Antibody Fv design against the bacterial UPF0125 protein SKTS_36600

Target sequence: MIVGVAYAATTRQAWLTVQLPDGATVKDAIERSGVLKQFPEIDLEQQKVGIFSKVCKLDAVLADGDRVEIYRPITCDPKAVRRKAKAEGAESDEAS

Starting Fv: VH: QVQLVQSGAEVKKPGASVKVSCKAFGYSFEYDYIHWVRQAPGQGLEWVGWILTYNGVTNYAQKFQGRVTMTRDTSISTAYMELSRLRSDDTAVYYCARGGPRGFSFAIWGQGTMVTVSS VL: DIQMTQSPSSVSASVGDRVTIACRASESILNVLNWYQQRPGKAPQLLIYAASKLQSGVPSRFSGSGSGTDFTLTINSLQPEDFATYYCQQLVTLPSTFGGGTKLEIK

Co-folded model of the target and the binder:
Amino acid sequence: MIVGVAYAATTRQAWLTVQLPDGATVKDAIERSGVLKQFPEIDLEQQKVGIFSKVCKLDAVLADGDRVEIYRPITCDPKAVRRKAKAEGAESDEAS
Amino acid sequence: QVQLVQSGAEVKKPGASVKVSCKAFGYSFEYDYIHWVRQAPGQGLEWVGWILTYNGVTNYAQKFQGRVTMTRDTSISTAYMELSRLRSDDTAVYYCARGGPRGFSFAIWGQGTMVTVSS
Amino acid sequence: DIQMTQSPSSVSASVGDRVTIACRASESILNVLNWYQQRPGKAPQLLIYAASKLQSGVPSRFSGSGSGTDFTLTINSLQPEDFATYYCQQLVTLPSTFGGGTKLEIK
Repeated sequence: MIVGVAYAATTRQAWLTVQLPDGATVKDAIERSGVLKQFPEIDLEQQKVGIFSKVCKLDAVLADGDRVEIYRPITCDPKAVRRKAKAEGAESDEAS
Repeated sequence: QVQLVQSGAEVKKPGASVKVSCKAFGYSFEYDYIHWVRQAPGQGLEWVGWILTYNGVTNYAQKFQGRVTMTRDTSISTAYMELSRLRSDDTAVYYCARGGPRGFSFAIWGQGTMVTVSS
Repeated sequence: DIQMTQSPSSVSASVGDRVTIACRASESILNVLNWYQQRPGKAPQLLIYAASKLQSGVPSRFSGSGSGTDFTLTINSLQPEDFATYYCQQLVTLPSTFGGGTKLEIK
């Protein structure tokens, strides 16, 4: 199957395509794409990943044509980050 | 239902700027690539660029570098495309689009915004 | 940049006909090719993704085939609503690029 891997930070971006066996996971796509070598700042323990605008787990199984999206973590800048949930699409790494 | 609704038609003079809005409904706007595509009258489709709504990072086609600025306001689920130093060959319908379950395609399109640039 | 070349630029056909539209990429895009339909005055609509997979709600008379650089859209038994312009597209590399379009007109 063919999937995409995308990563967009402020000045650095990846938009990659990778071929995988059927049954491959989000983690497999990220590792096979080479994005981790190109972007050593990516830490899958701290970063959210998603498929089609939905956050998912690294062990989520991919379908043909999916794009894996790696979201840069929201760092601990008190002015830039609020830990409280929003009405929809809310997320928080830390309970508030 | 998921949809993208764009601002209304614009008439501009050469040298001016235009800002088109694209408001998202029916899904979370937080982690999305919003693409912009234009179509001159009687012509084909031309990709302008995208913005990632999560962090505001953009990618522009080389042709538009220096004249296009894409922004978003996640509090109102709205993306914007601003094109400056307009010239007559910028006359086109401007579409916003997003992917569907398949991330290599545009499954959802706005209705389009006609921008006319005339002296 | 990957150039997408469509042929023919226009086709005249009758209701009930079978029509085939070609799209060629300047380099391999594997099977990652999309087809869109655009009716006059309307936004494009996704028909086919991954070269051959029908988008939800698309009639089965539409089919796609191909891989690598050469792709085909086929419409079996044309209906009146199928008279539109068709575009192929790649989003494998940026910038995304579209074919020049194929206008399907009623004979």

The Fv covers target strands bearing Trp15, Arg67 and Glu69, along with loops around Ser53, Gly65 and Arg72. Binder residues are marked heavy or light and numbered sequentially along each chain; all others belong to the target. None of these antibodies has been made or assayed, so structures and outcomes alike are predictions.

1. What does heavy p.Gly100Ala do to the starting design? Predicted binding is about the same, and the edit is not kept. Glycine and alanine at this CDR-H3 position both only graze target Phe52. Elsewhere, heavy Tyr33 leaves Ala6, and hydrogen bonds from heavy Arg98 to Ser53 and heavy Arg102 to Asp64 disappear without evident cost.

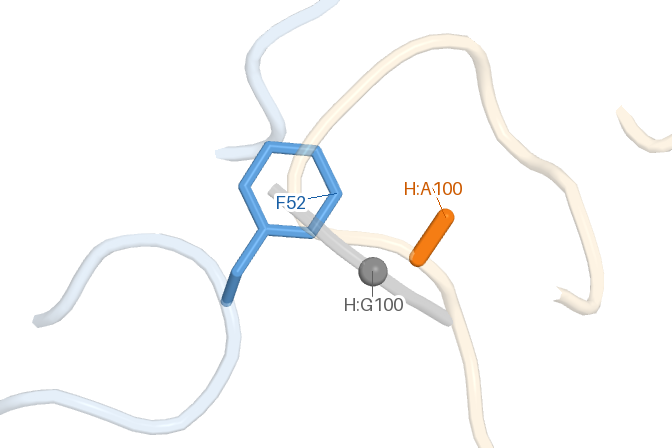
Heavy p.Gly100Ala beside target Phe52, with the old residue gray, the new one orange and the target blue. These views use one predicted model apiece and draw its polar contacts as dashes; the discussion ignores those that don't recur across predictions.

2. How does heavy p.Gly100Met/p.Phe104Leu fare? The mutant is predicted to bind more weakly. Heavy Phe104 originally rests against target Val3, Gly4, Thr17 and Gly65, while heavy Gly100 hardly meets the target. The mutant cannot be placed reliably, so its contacts are unknown, and neither edit can be singled out.

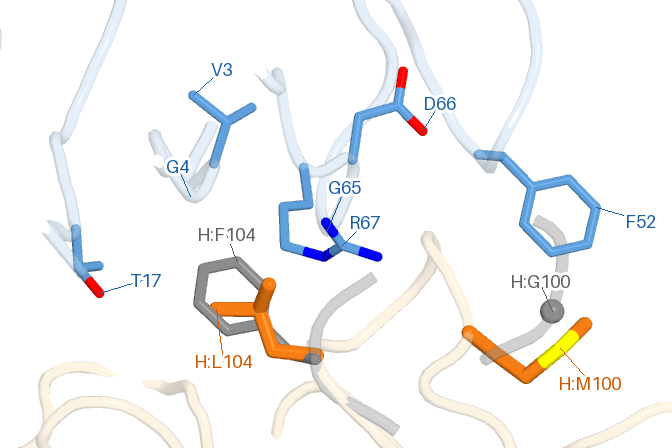
Heavy p.Gly100Met/p.Phe104Leu with target Val3, Gly4, Thr17, Phe52 and Gly65.

3. What follows from heavy p.Asn55Glu/light p.Val92Trp? The pair is computed to be unfavorable. Beforehand, heavy Asn55 in CDR-H2 hydrogen-bonds to the target Ala8 backbone, and light Val92 in CDR-L3 brushes Trp15 and Thr17. Either larger side chain might fit poorly, but the modelled complex is too uncertain to tell.

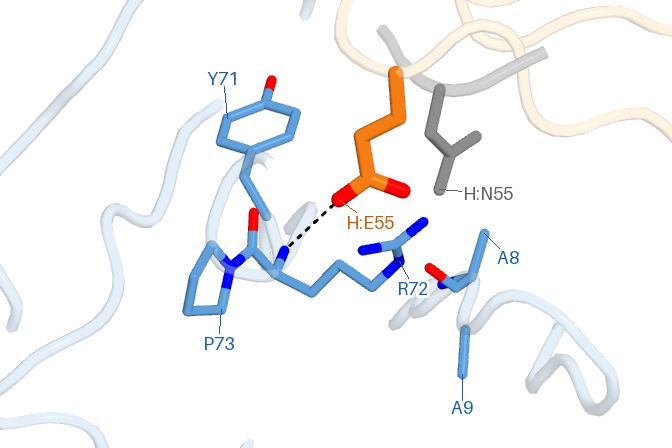
Heavy p.Asn55Glu with target Ala8, Ala9, Tyr71 and Arg72.

4. What about heavy p.Asn55Asp/p.Gly99Asn? This mutant is predicted to bind more tightly and becomes the best design so far. Heavy Asp55 trades the Ala8 hydrogen bond for a salt bridge with target Arg72. In CDR-H3, where glycine only skimmed Phe52, heavy Asn99 lies against Phe52 and Arg67 and hydrogen-bonds to the latter. These gains appear to outweigh heavy Tyr33 leaving Ala6 and heavy Arg98 losing its Phe52 packing and Ser53 bond, though each edit's share is unresolved.

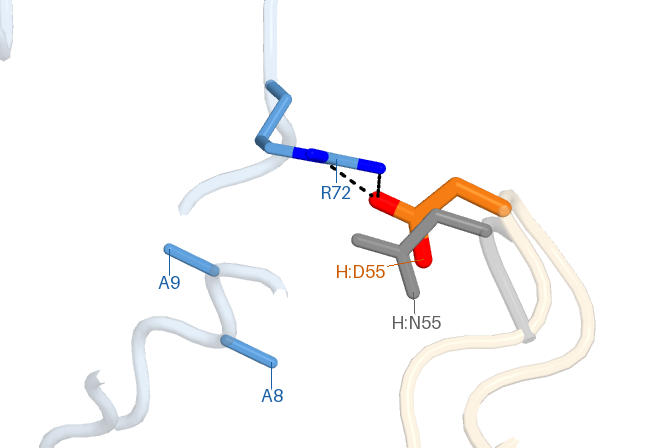
Heavy p.Asn55Asp with target Ala8, Ala9 and Arg72.

5. How does heavy p.Tyr31Thr compare with that design? It is predicted to bind more weakly. The CDR-H1 tyrosine hydrogen-bonds to target Lys48 and covers Ser53, Val55 and Tyr71. Threonine keeps Ser53 and Tyr71 and adds a bond to the Ser53 backbone, but seems too short to reach Lys48 or Val55.

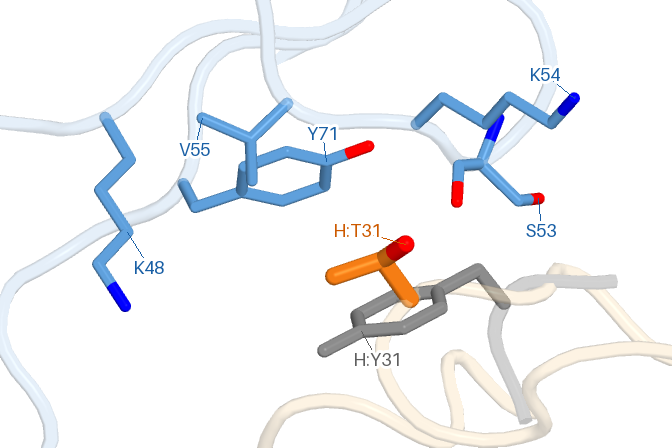
Heavy p.Tyr31Thr with target Lys48, Ser53, Val55 and Tyr71.

6. What is the effect of heavy p.Tyr33Leu/p.Asn99Lys? It is computed to be strongly unfavorable. The edits replace a ring lying on target Trp15 and Glu69 and an amide bonded to Arg67. Lysine might repel that arginine, but with paired edits and no dependable structure, this is conjecture.

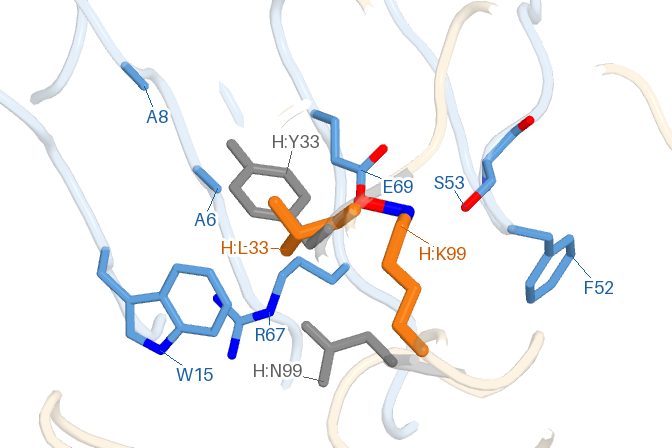
Heavy p.Tyr33Leu/p.Asn99Lys with target Trp15, Phe52, Arg67 and Glu69.

7. What happens with heavy p.Phe104Ile? Weaker binding is predicted. Isoleucine contacts target Gly65 and forms a backbone hydrogen bond with it, but gives up Val3, Gly4 and Thr17. Heavy Asn99 also leaves Phe52, although heavy Tyr33 regains Ala6 and heavy Arg98 regains Ser53. A flat ring probably covers the strand surface at Gly4 better than a branched side chain.

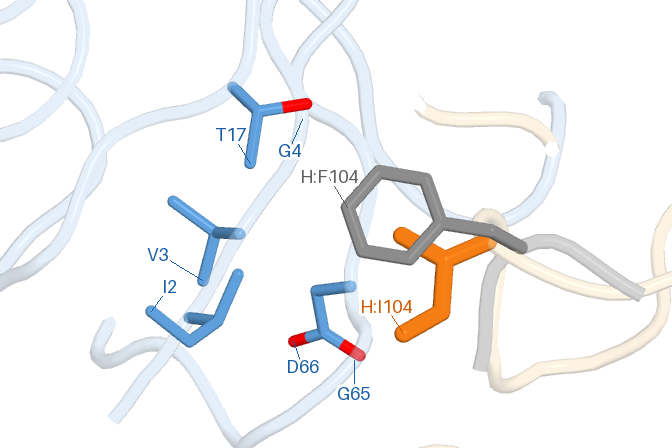
Heavy p.Phe104Ile with target Val3, Gly4, Thr17 and Gly65.

8. Where does heavy p.Asp55Phe lead? The edit is computed to be unfavorable. Phenylalanine leans on target Tyr71 and Arg72 but cannot form the salt bridge, a likely reason for the decline. Heavy Arg98 recovers Phe52, while heavy Tyr31 loses its Lys48 bond, heavy Trp50 leaves Ala8 and heavy Tyr54 leaves Tyr71.

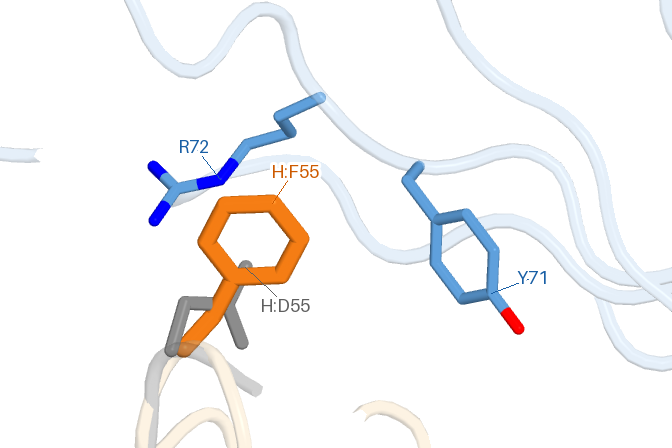
Heavy p.Asp55Phe with target Tyr71 and Arg72, the old binder superimposed on the new pose.

9. How does heavy p.Tyr33Asn turn out? The mutant is predicted to bind more weakly. Asparagine in this CDR-H1 position hydrogen-bonds to target Glu69 but no longer touches Trp15. Packing on Gln13, Thr10 and Phe52 is also lost elsewhere, suggesting that the new bond does not repay the lost surface contact.

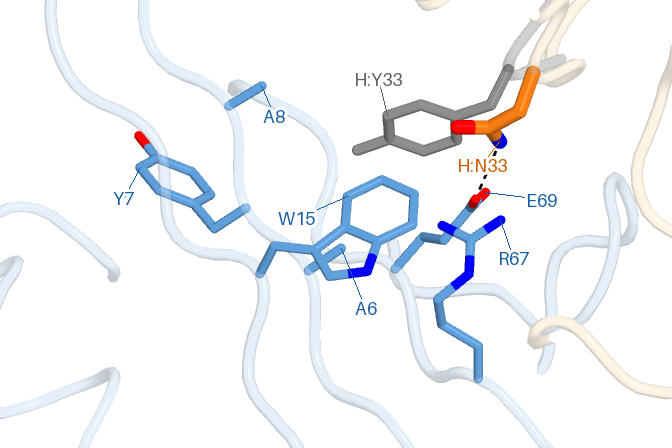
Heavy p.Tyr33Asn with target Ala6, Trp15 and Glu69.

10. And heavy p.Tyr33Arg? It is predicted to bind more tightly and is carried forward. Arginine stays against target Trp15 and forms a salt bridge with Glu69, so its length and charge plausibly serve both neighbors. New hydrogen bonds link heavy Tyr31 to Tyr71, heavy Arg98 to Ser53 and light Leu91 to Arg67, while heavy Asn99 loses its Phe52 contact and Arg67 bond.

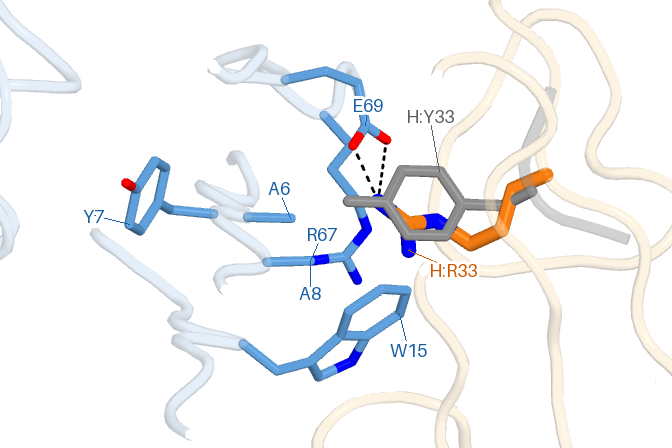
Heavy p.Tyr33Arg with target Ala6, Trp15 and Glu69.

11. What does heavy p.Asp55Leu do to the best design so far? It is computed to be unfavorable. Leucine resembles aspartate in shape and still touches target Arg72, but the salt bridge is gone, which points to charge as the useful feature. Heavy Tyr31 also loses its Tyr71 bond, and heavy Trp50 leaves Ala8.

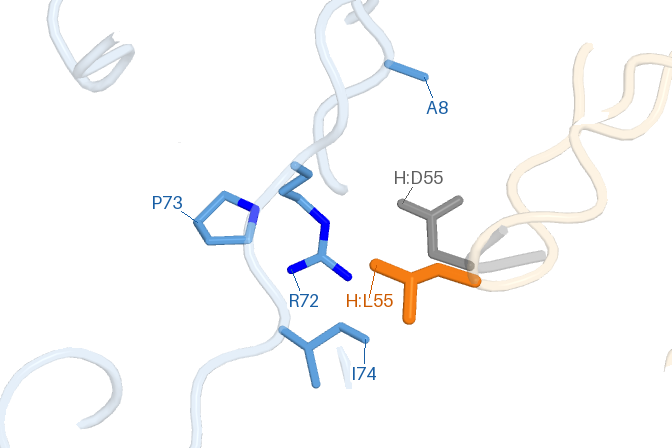
Heavy p.Asp55Leu with target Ala8, Arg72, Pro73 and Ile74.

12. How does light p.Asn31Arg fare? Predicted binding is essentially unchanged, so asparagine stays. It scarcely reaches target Ile2 from CDR-L1, whereas arginine settles against Ile2 and forms a salt bridge with Asp64. Light Leu30 gains Gln19, but heavy Phe104 loses Thr17, which may offset the additions.

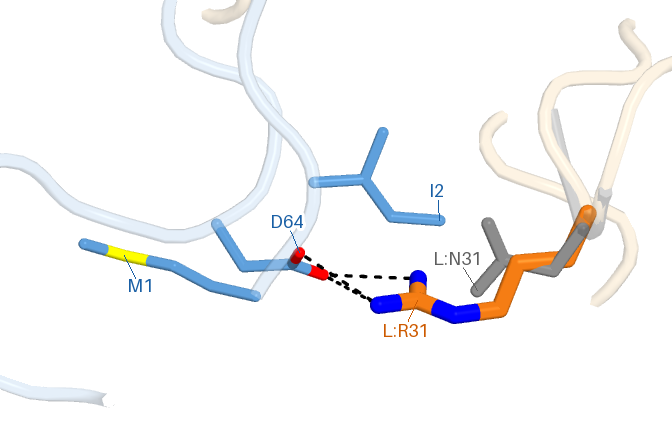
Light p.Asn31Arg with target Met1, Ile2 and Asp64.

13. What comes of light p.Leu94Val? This mutant is predicted to bind more weakly. Both CDR-L3 side chains touch target Trp15, and heavy Asn99 even regains Phe52, so the contacts offer no clear explanation. The shorter valine may cover the indole ring less well.

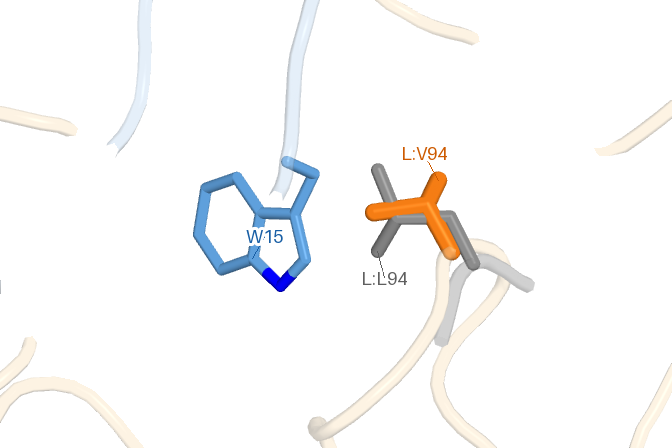
Light p.Leu94Val with target Trp15.

14. What about heavy p.Asp55Trp? Much weaker binding is predicted. Tryptophan spreads over target Arg72, Pro73 and Ile74 but forfeits the salt bridge. Heavy Trp50 leaves Ala8, and hydrogen bonds from heavy Tyr54 to Arg72 and light Leu91 to Arg67 vanish. Bulk probably compounds the loss of charge.

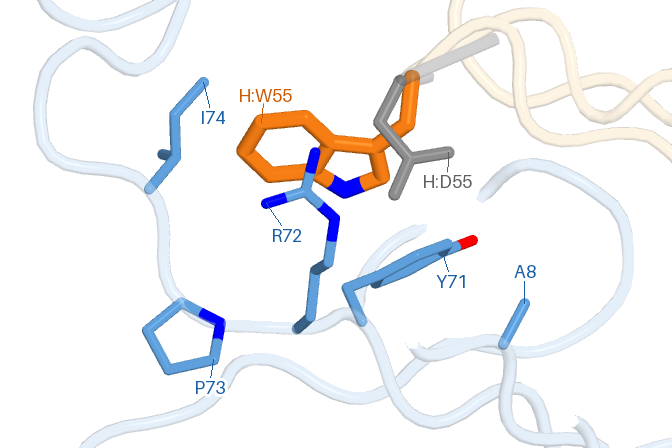
Heavy p.Asp55Trp with target Arg72, Pro73 and Ile74.

15. What results from heavy p.Asp32Gln/light p.Leu94Phe? The combination is computed to be strongly unfavorable. Heavy Gln32 only grazes target Ser53, to which aspartate was hydrogen-bonded, while light Phe94 remains on Trp15. Heavy Leu52 leaves Tyr71, and bonds from heavy Arg98 to Ser53 and heavy Gly103 to Gly65 break. New packing on Ile74 and Thr17 apparently cannot compensate, and either edit could be responsible.

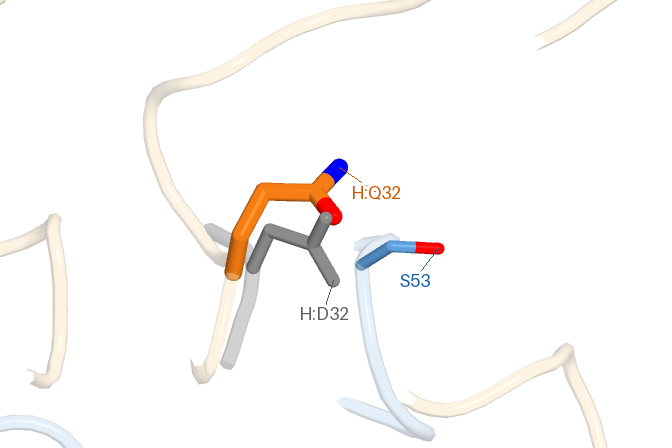
Heavy p.Asp32Gln with target Ser53.

16. How does heavy p.Arg102Glu turn out? It is computed to be favorable and becomes the best design so far. Glutamate keeps the CDR-H3 contact with target Gly65 but loses arginine's salt bridge to Asp66 and hydrogen bond to the Asp64 backbone. Heavy Tyr54 gains Ile74, yet the contacts do not explain why an acid is preferred beside this acidic loop.

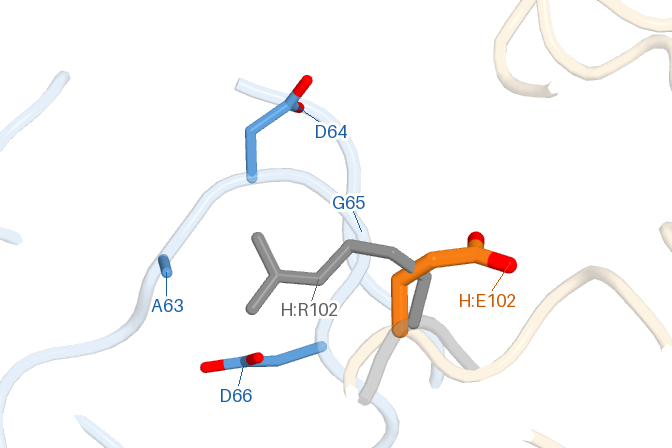
Heavy p.Arg102Glu with target Asp64, Gly65 and Asp66.

17. What does heavy p.Gly100Ala do in this background? The mutant is predicted to bind far more weakly. Alanine, like glycine, merely brushes target Phe52, but heavy Trp50 leaves Gln13, heavy Leu52 leaves Tyr71 and heavy Glu102 leaves Gly65. Since the same edit is neutral in the starting design, the edited loop may depend more on glycine's backbone freedom.

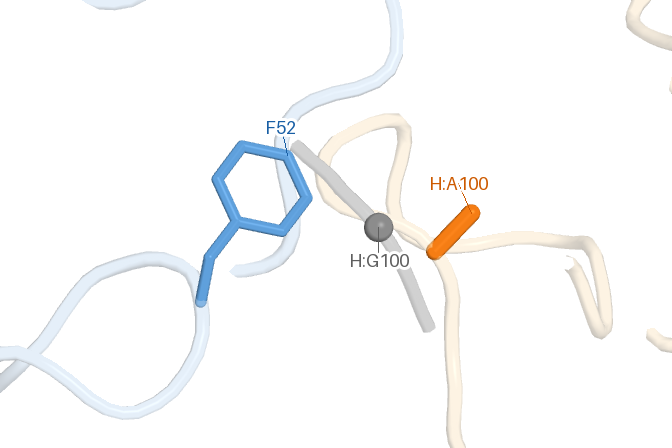
Heavy p.Gly100Ala with target Phe52.

The best design overall is mutant 16, which carries heavy p.Tyr33Arg/p.Asn55Asp/p.Gly99Asn/p.Arg102Glu and an unchanged light chain. Its interface is modelled with confidence, and it is predicted to bind far more tightly than the starting Fv.

Final Fv: VH: QVQLVQSGAEVKKPGASVKVSCKAFGYSFEYDRIHWVRQAPGQGLEWVGWILTYDGVTNYAQKFQGRVTMTRDTSISTAYMELSRLRSDDTAVYYCARNGPEGFSFAIWGQGTMVTVSS VL: DIQMTQSPSSVSASVGDRVTIACRASESILNVLNWYQQRPGKAPQLLIYAASKLQSGVPSRFSGSGSGTDFTLTINSLQPEDFATYYCQQLVTLPSTFGGGTKLEIK

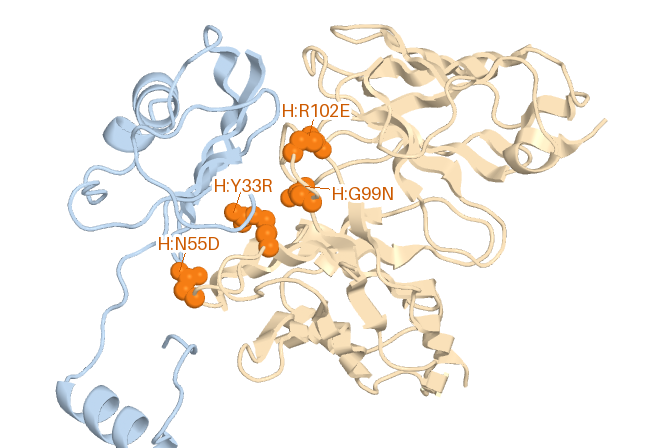
The final complex, with the target pale blue, the binder pale orange and side chains that differ from the start as orange spheres.

For this target, the predictions favor a long, positive side chain at heavy 33, reaching both Trp15 and Glu69, and a short acid at heavy 55, facing Arg72. They favor aromatic rings at heavy 31, over Val55 and Tyr71, and at heavy 104, over Val3, Gly4 and Thr17. Leucine suits light 94, where it joins heavy Trp50 and light Leu91 around Trp15. The preferred model also keeps hydrogen bonds from heavy Asp32 to Ser53 and from the heavy Gly103 backbone to Gly65 and Arg67. Glycine is favored at heavy 100 and, for unclear reasons, glutamate at heavy 102; heavy Asn99 is retained without separate evidence of benefit.

The predictions argue against hydrophobic residues at heavy 55, especially tryptophan, against smaller side chains at heavy 31, 33 and 104 or light 94, and against assuming that an edit tolerated in one background will be tolerated in another.